The target is a dehydrogenase, or possibly one domain of it: MKDLLEAVHLYFEGIHECDVSKLKEVFHPESSLFDADNGNIFVETIDSFLEDLSMRTSPASVGQIMKSEVLMIDYLSPISSSVKIRIQTHKNVFVDHLAFVKGQNGWKIVSKVWHLEKEEKE

The starting binder is a nanobody, numbered sequentially along its chain: QVQLQESGGGLVQAGGSLRLSCAASGRTDSLNFMGWFRQAPGKEREFVATVFLKLDILVYADFVKGRFTLSRDNAKNMVYLQMNSLKPEDTAVYYCGASTDSDFRGFVENTQYWGQGTQVTVSS

In silico complex, binder last:
Amino acid sequence: MKDLLEAVHLYFEGIHECDVSKLKEVFHPESSLFDADNGNIFVETIDSFLEDLSMRTSPASVGQIMKSEVLMIDYLSPISSSVKIRIQTHKNVFVDHLAFVKGQNGWKIVSKVWHLEKEEKE
Amino acid sequence: QVQLQESGGGLVQAGGSLRLSCAASGRTDSLNFMGWFRQAPGKEREFVATVFLKLDILVYADFVKGRFTLSRDNAKNMVYLQMNSLKPEDTAVYYCGASTDSDFRGFVENTQYWGQGTQVTVSS
């Protein structure tokens, strides 16, 4: 697996393209995605997320330019890091906190906490 | 070998702006990072901002908080640091750094090529 920023880029591509194969490569299979709404905490498995993603129209397929940025990288150790990112899909601008660990096959996302930051006008 | 030359430093009032430039020359085709560090008197050199050249990913130190913007001109092997809302604590010598290492932590801790530095002084 490539270095941390290459793994982050693979995540951006996977989201932008709705590419299940790329996202399976960067997510650990037991990873979980969390958000909250109306005081309730929701958890989704990576498999469930990828199934939903396969049904979506990707930003790439409608000609949208990928708009993504790394907001923060914080290393807990040489093999563990927290990366905050921003990415736009269609009109929705998301911020994610991605927890990464480095295994034998490179950096893997083990947890994603996400939030809809705003909606842009297309 | 790679040579780096900074420019754009100077004296500015708090709240003001400066734009730093760094030109890379020599064998630049193997570089993976170009970016900025700073060193205040009596302190260790610290990371400010960089671009991962292969994938055009920008990374900023937390203290930047949106006040600084990195940009580049690929055709000229130039990176720029637009510094806005400057504070007295931003006073430092700013160094351009570059590395062939593709690992971000490796770049931050072990940068290979350095410019001579440019002084930025922010007065209250």

All structures here are computed rather than measured, as is every verdict on whether a change strengthens binding, weakens it or leaves it alone.

What happens when the binder receives p.Leu55Asn in CDR2 together with p.Phe104Thr in CDR3? Predicted affinity falls sharply. In the starting design, Leu55 rests against the target's helical residues Glu6 and His9, while Phe104 covers target Leu5, Ile73 and Tyr75. The mutant cannot be placed reliably on the target. Trading two hydrophobic side chains for polar ones probably removes important packing, though this pair does not show how the cost is divided. The starting design remains the parent, the best design so far and the basis of the next mutant.

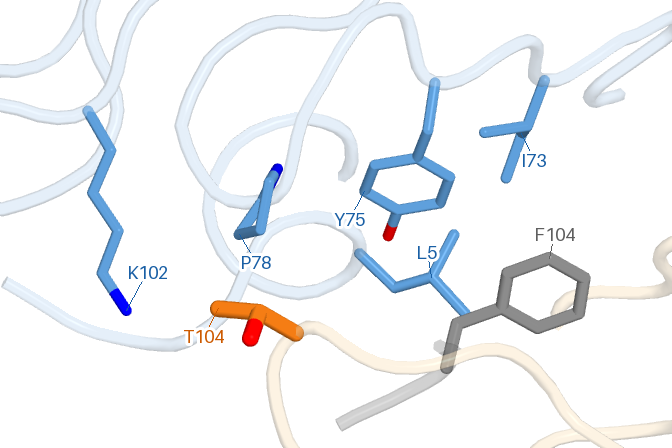
The binder's p.Phe104Thr is overlaid on the parent's pose, with the old side chain gray, the new one orange, and target residues including Leu5, Ile73 and Tyr75 blue. These views use one predicted model apiece and draw its polar contacts as dashes; only those that persist from model to model count as bonds in the text.

How does the binder respond to a charge reversal in CDR3, p.Asp103Lys? Computed binding goes down steeply, and the parent is kept. Binder Asp103 lies near Asp3 in a target loop, so lysine might seem to turn repulsion into attraction, yet no dependable complex emerges. The contacts do not explain this; perhaps aspartate helps to shape CDR3.

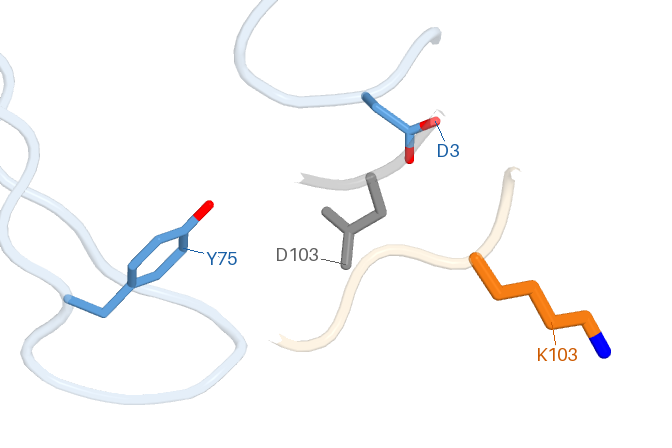
The binder's p.Asp103Lys is overlaid on the parent's pose beside target Asp3 and Tyr75.

What does p.Arg105Ala, also in the binder's CDR3, do? It is predicted to be strongly deleterious and is dropped. Arg105 lies against target Tyr75 and Pro78, and with alanine the binding geometry becomes uncertain. Although charged at its tip, arginine has a long hydrocarbon stem that can pack against rings. A lone methyl group is probably too short to do that job.

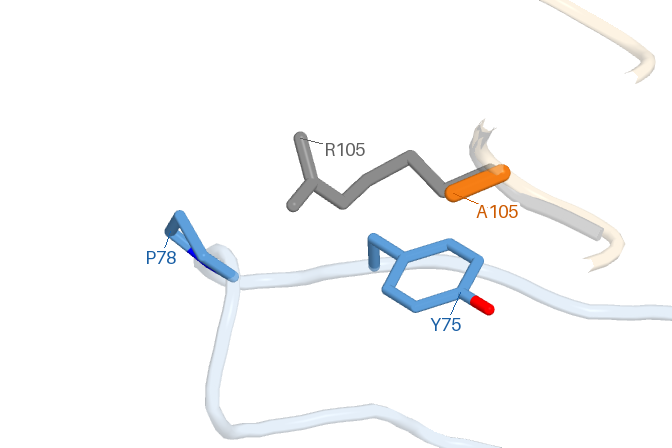
The binder's p.Arg105Ala is shown with target Tyr75 and Pro78.

How does p.Val59Thr in the binder's CDR2 compare with the parent? The mutant scores far below it and is set aside. Val59 nestles among target Leu5, Val70 and Ile73, where helix and strand residues form a hydrophobic patch, whereas the mutant has no trustworthy placement. Threonine is nearly the same shape as valine but carries a hydroxyl in place of a methyl, which suggests that burying a polar group here is costly.

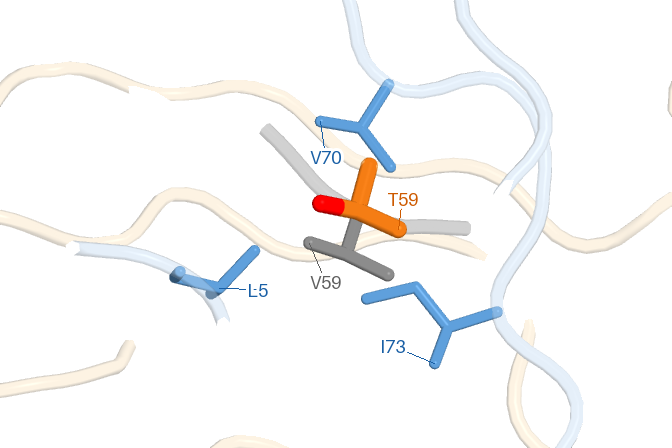
The binder's p.Val59Thr appears with target Leu5, Val70 and Ile73.

What follows from p.Phe33Ile in the binder's CDR1? Predicted affinity decreases greatly, so the parent stays. Phe33 is one of several binder side chains gathered around target Leu5, and the isoleucine mutant yields no convincing bound arrangement. Since both residues are hydrophobic, the reach or flat shape of the ring seems to matter.

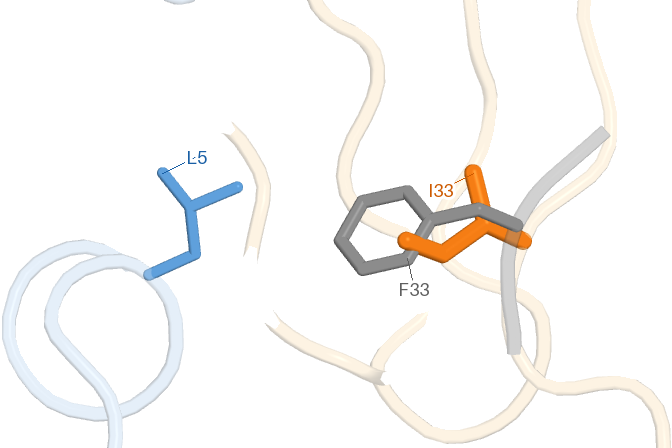
The binder's p.Phe33Ile is drawn next to target Leu5.

What is the effect of pairing p.Arg105Leu with p.Val108Leu in the binder's CDR3? Predicted affinity rises. Leu105 keeps the packing that arginine made with target Tyr75 and Pro78 and adds a backbone hydrogen bond to Tyr75. Leu108 just grazes the same tyrosine, where valine had no lasting contact. Set beside the alanine mutant, this suggests that position 105 needs nonpolar bulk more than charge, although neither replacement can be credited alone. Both pass into the new parent.

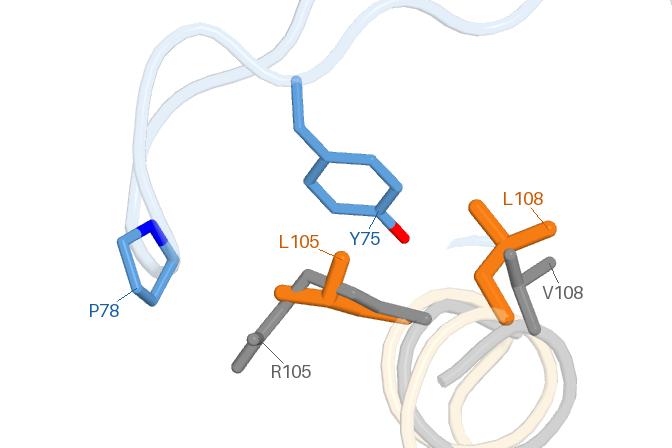
The binder's p.Arg105Leu and p.Val108Leu are shown with target Tyr75 and Pro78.

How does the binder fare with p.Leu55Asn as its only new replacement? Computed binding goes down, and leucine is retained. Asn55 still touches target His9 and forms a hydrogen bond to the backbone of target Leu5, while binder Ile57 gains contact with target Val8. However, leucine's packing against target Glu6 disappears. The new interactions apparently do not repay that loss and the cost of taking an amide out of water.

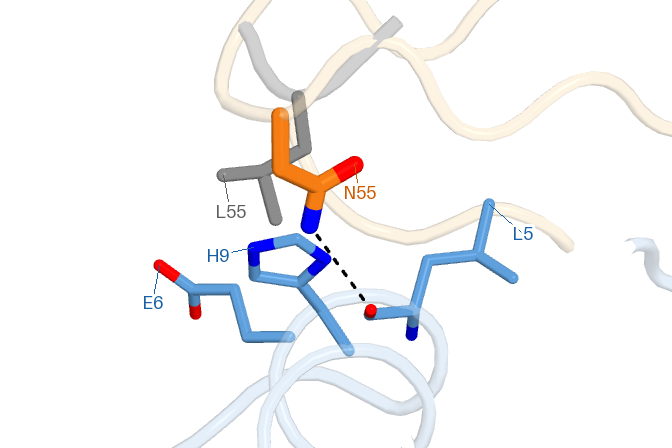
The binder's p.Leu55Asn appears beside target Leu5, Glu6 and His9.

What comes of exchanging one isomer for another in the binder's CDR2, p.Ile57Leu? The mutant scores above the parent and takes its place. Leu57 preserves isoleucine's contacts with target Leu5 and Val70 and also reaches Phe12 on the target helix. Nearby, binder Leu58 and framework residue Tyr60 gain backbone-to-backbone hydrogen bonds with target Val70. In exchange, binder Phe52 loses contact with target Glu6, and binder Ser102 loses its hydrogen bond to target Asp3. Moving the side chain's branch outward may let this stretch settle closer to the target strand.

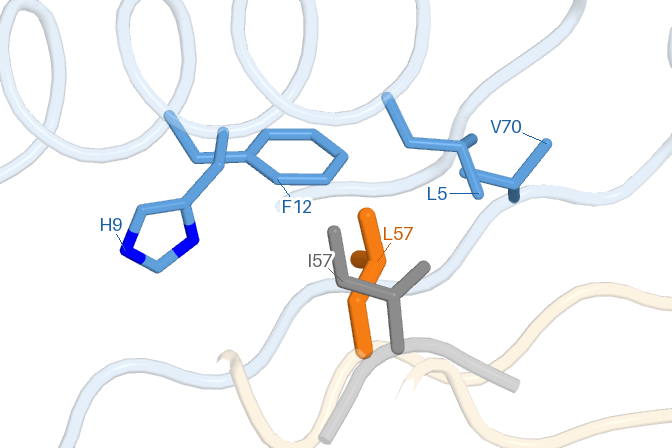
The binder's p.Ile57Leu is drawn among target Leu5, His9, Phe12 and Val70.

What happens with p.Gly106Ala in the binder's CDR3? Predicted affinity increases, and the replacement is carried forward. Neither glycine nor alanine makes a persistent contact with the target, but two interactions return: binder Phe52 against target Glu6, and the hydrogen bond from binder Ser102 to target Asp3. Alanine allows fewer backbone conformations than glycine, so it may act indirectly by steadying the loop in a suitable shape.

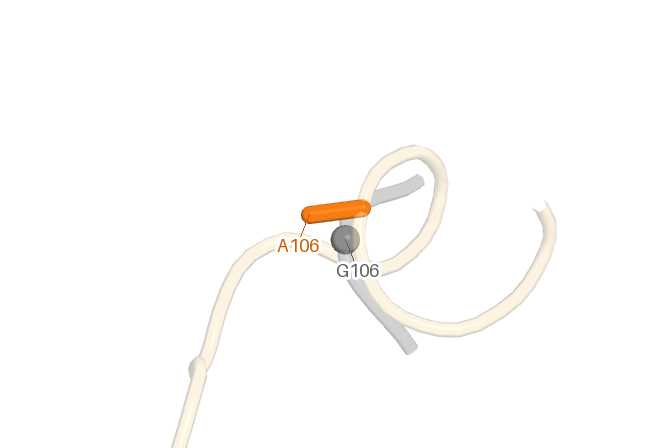
The binder's p.Gly106Ala is shown with no target residue close enough to draw.

And what of the neighbouring binder replacement, p.Phe107Ile? Computed binding goes down a long way, leaving the parent in place. Phe107 has no stable contact with the target, yet the mutant's position in the complex becomes unreliable. Direct contacts offer no explanation. The ring might support CDR3 from within the nanobody, a role that isoleucine could fill poorly.

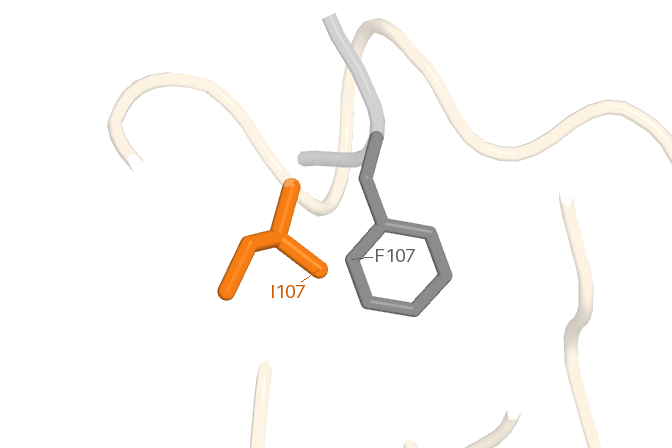
The binder's p.Phe107Ile is overlaid on the parent's pose, with no target residue near enough to include.

How do p.Leu55Ile in CDR2 and p.Phe104Trp in CDR3 affect the binder together? The pair is predicted to be strongly deleterious and is not adopted. Ile55 touches target His9 but no longer Glu6, which also loses its contact with binder Phe52. Trp104 meets target Leu5, Ile73 and Tyr75 as phenylalanine did, but binder Leu105 gives up both its backbone hydrogen bond to target Tyr75 and its packing against Pro78. The larger ring may displace its neighbour, though the effects of the two replacements cannot be separated.

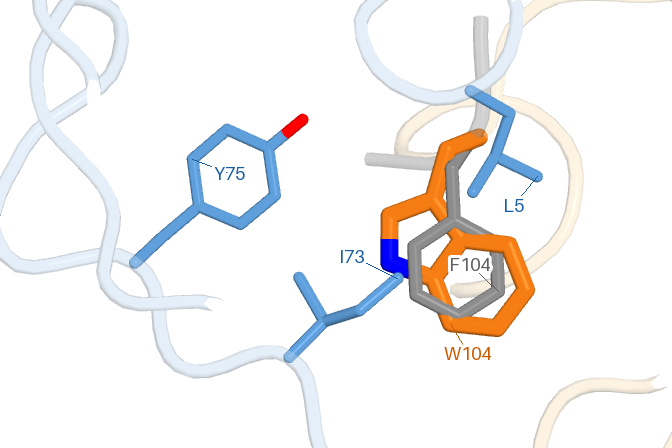
The binder's p.Phe104Trp appears with target Leu5, Ile73 and Tyr75.

Where does p.Leu58Met in the binder's CDR2 leave the design? Predicted affinity is essentially unchanged, and the parent is kept. Met58 makes the same backbone-to-backbone hydrogen bond with target Val70 as leucine. That bond uses no side-chain atoms, which is probably why a residue of similar size and character serves equally well.

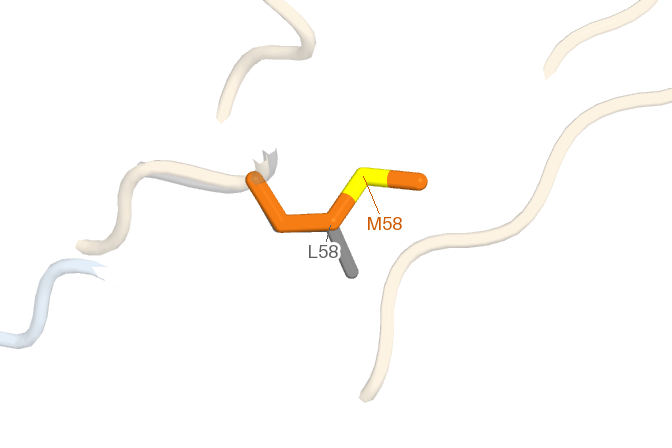
The binder's p.Leu58Met is shown without target residues, none being close enough to draw.

What results from combining p.Leu55His and p.Leu58Val in the same binder loop? Predicted affinity falls, so neither is retained. His55 forms hydrogen bonds to target Glu6 and His9, and packs against His9 alone where leucine covered both. Val58 only brushes target Val70, and the backbone bonds from binder positions 58 and 60 to that residue vanish. In the binder's framework, Asp62 loses contact with target Met72, and Lys65 leaves the vicinity of the similarly charged target Lys84. Loosened pairing with the strand plausibly outweighs the new bonds and the relieved repulsion, but either replacement could be responsible.

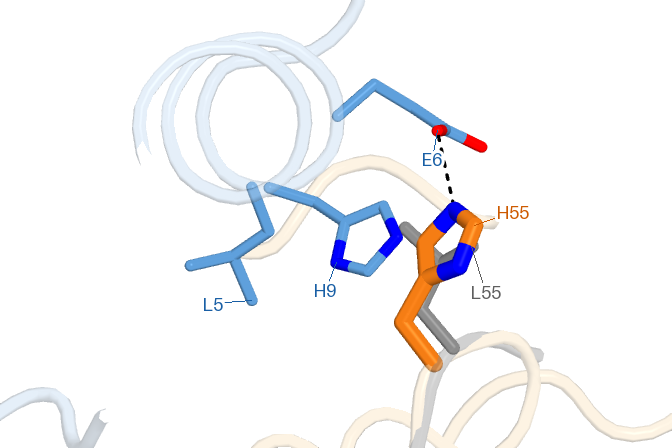
The binder's p.Leu55His is drawn with target Leu5, Glu6 and His9.

How does p.Leu55Met in the binder turn out? It is predicted to be neutral, and the parent stands. Methionine lies against target Glu6 and His9 just as leucine does. Both target residues are polar, but their carbon atoms offer a surface that either hydrophobic side chain seems able to cover.

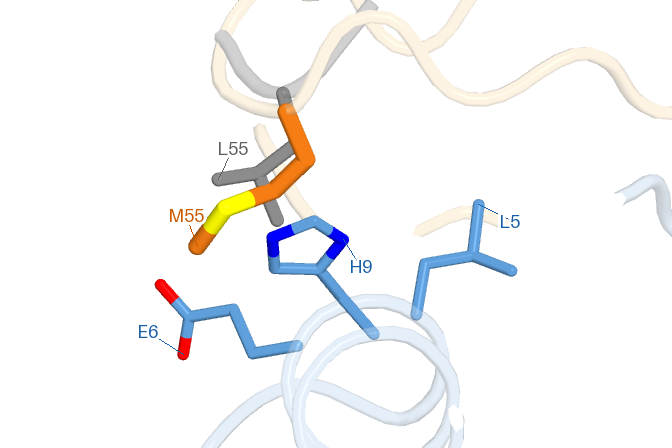
The binder's p.Leu55Met appears next to target Leu5, Glu6 and His9.

How does the binder fare with p.Leu57His in CDR2 and p.Leu105Ile in CDR3? The mutant scores far below the parent, and both replacements are dropped. In the parent, Leu57 sits among target Leu5, Phe12 and Val70, while Leu105 lies against target Tyr75 and Pro78 and makes a backbone hydrogen bond to that tyrosine. The mutant gives no reliable complex for comparison. A polar ring may suit the hydrophobic patch poorly, and isoleucine's branch close to the backbone may disturb CDR3, but neither effect is isolated here.

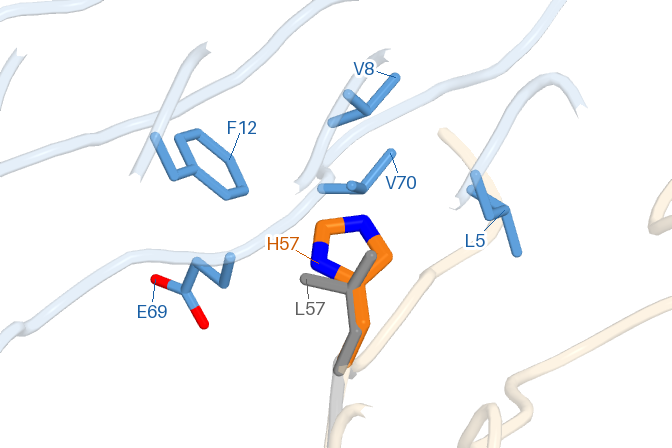
The binder's p.Leu57His is overlaid on the parent's pose among target Leu5, Val8, Phe12, Glu69 and Val70.

What happens when the binder takes p.Leu55Tyr along with p.Leu57Ile? Computed binding holds about level, and the parent is unchanged. Tyr55 maintains the packing against target Glu6 and His9. Ile57 touches target His9 instead of leucine's partners Leu5, Phe12 and Val70, and binder Lys65 is no longer near target Lys84. Because leucine earlier outperformed isoleucine at position 57, tyrosine or the reduced repulsion may be offsetting a loss, but this mutant cannot establish that.

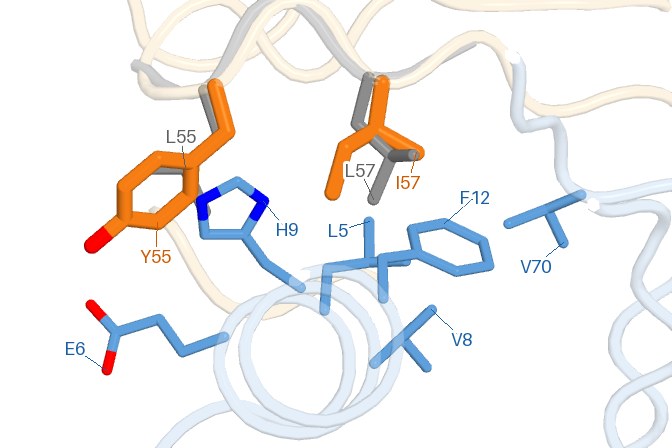
The binder's p.Leu55Tyr and p.Leu57Ile are shown with target residues including Leu5, Glu6, His9, Phe12 and Val70.

The best design overall carries p.Ile57Leu, p.Arg105Leu, p.Gly106Ala and p.Val108Leu. It scores far above the starting design, and its interface is predicted with confidence. Its sequence is: QVQLQESGGGLVQAGGSLRLSCAASGRTDSLNFMGWFRQAPGKEREFVATVFLKLDLLVYADFVKGRFTLSRDNAKNMVYLQMNSLKPEDTAVYYCGASTDSDFLAFLENTQYWGQGTQVTVSS

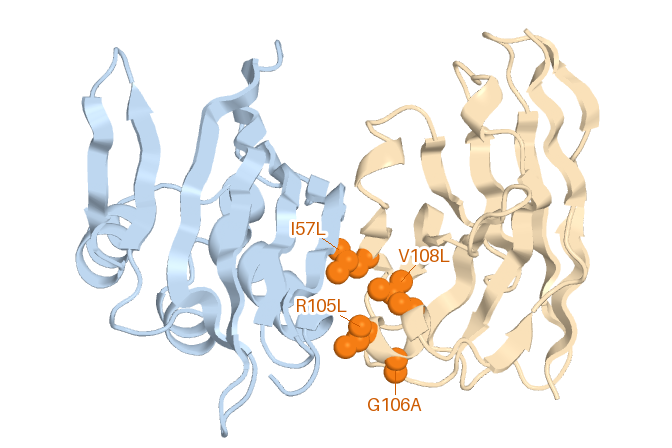
The whole final complex is shown with the target pale blue, the binder pale orange, and the side chains that differ from the start as orange spheres.

For this target, the predictions favor hydrophobic cover over target Leu5 and the nearby Val70, Ile73 and Tyr75. In the binder, that means phenylalanine at 33 and 104, leucine at 57, valine at 59, and nonpolar bulk such as leucine at 105, tested only alongside Leu108. Position 55 does best with a side chain that packs against both target Glu6 and His9, such as leucine or methionine. Either of those at 58 preserves the backbone pairing of binder positions 58 and 60 with target Val70. Binder Ala106 and Phe107 are also favored, perhaps because they support CDR3.

The predictions argue against polar groups in the binder's hydrophobic contacts, against shrinking positions 33, 105 or 107, and against lysine at 103, however attractive its charge looks. Tryptophan at 104 and valine at 58 also warrant caution, though each appears only with a second replacement.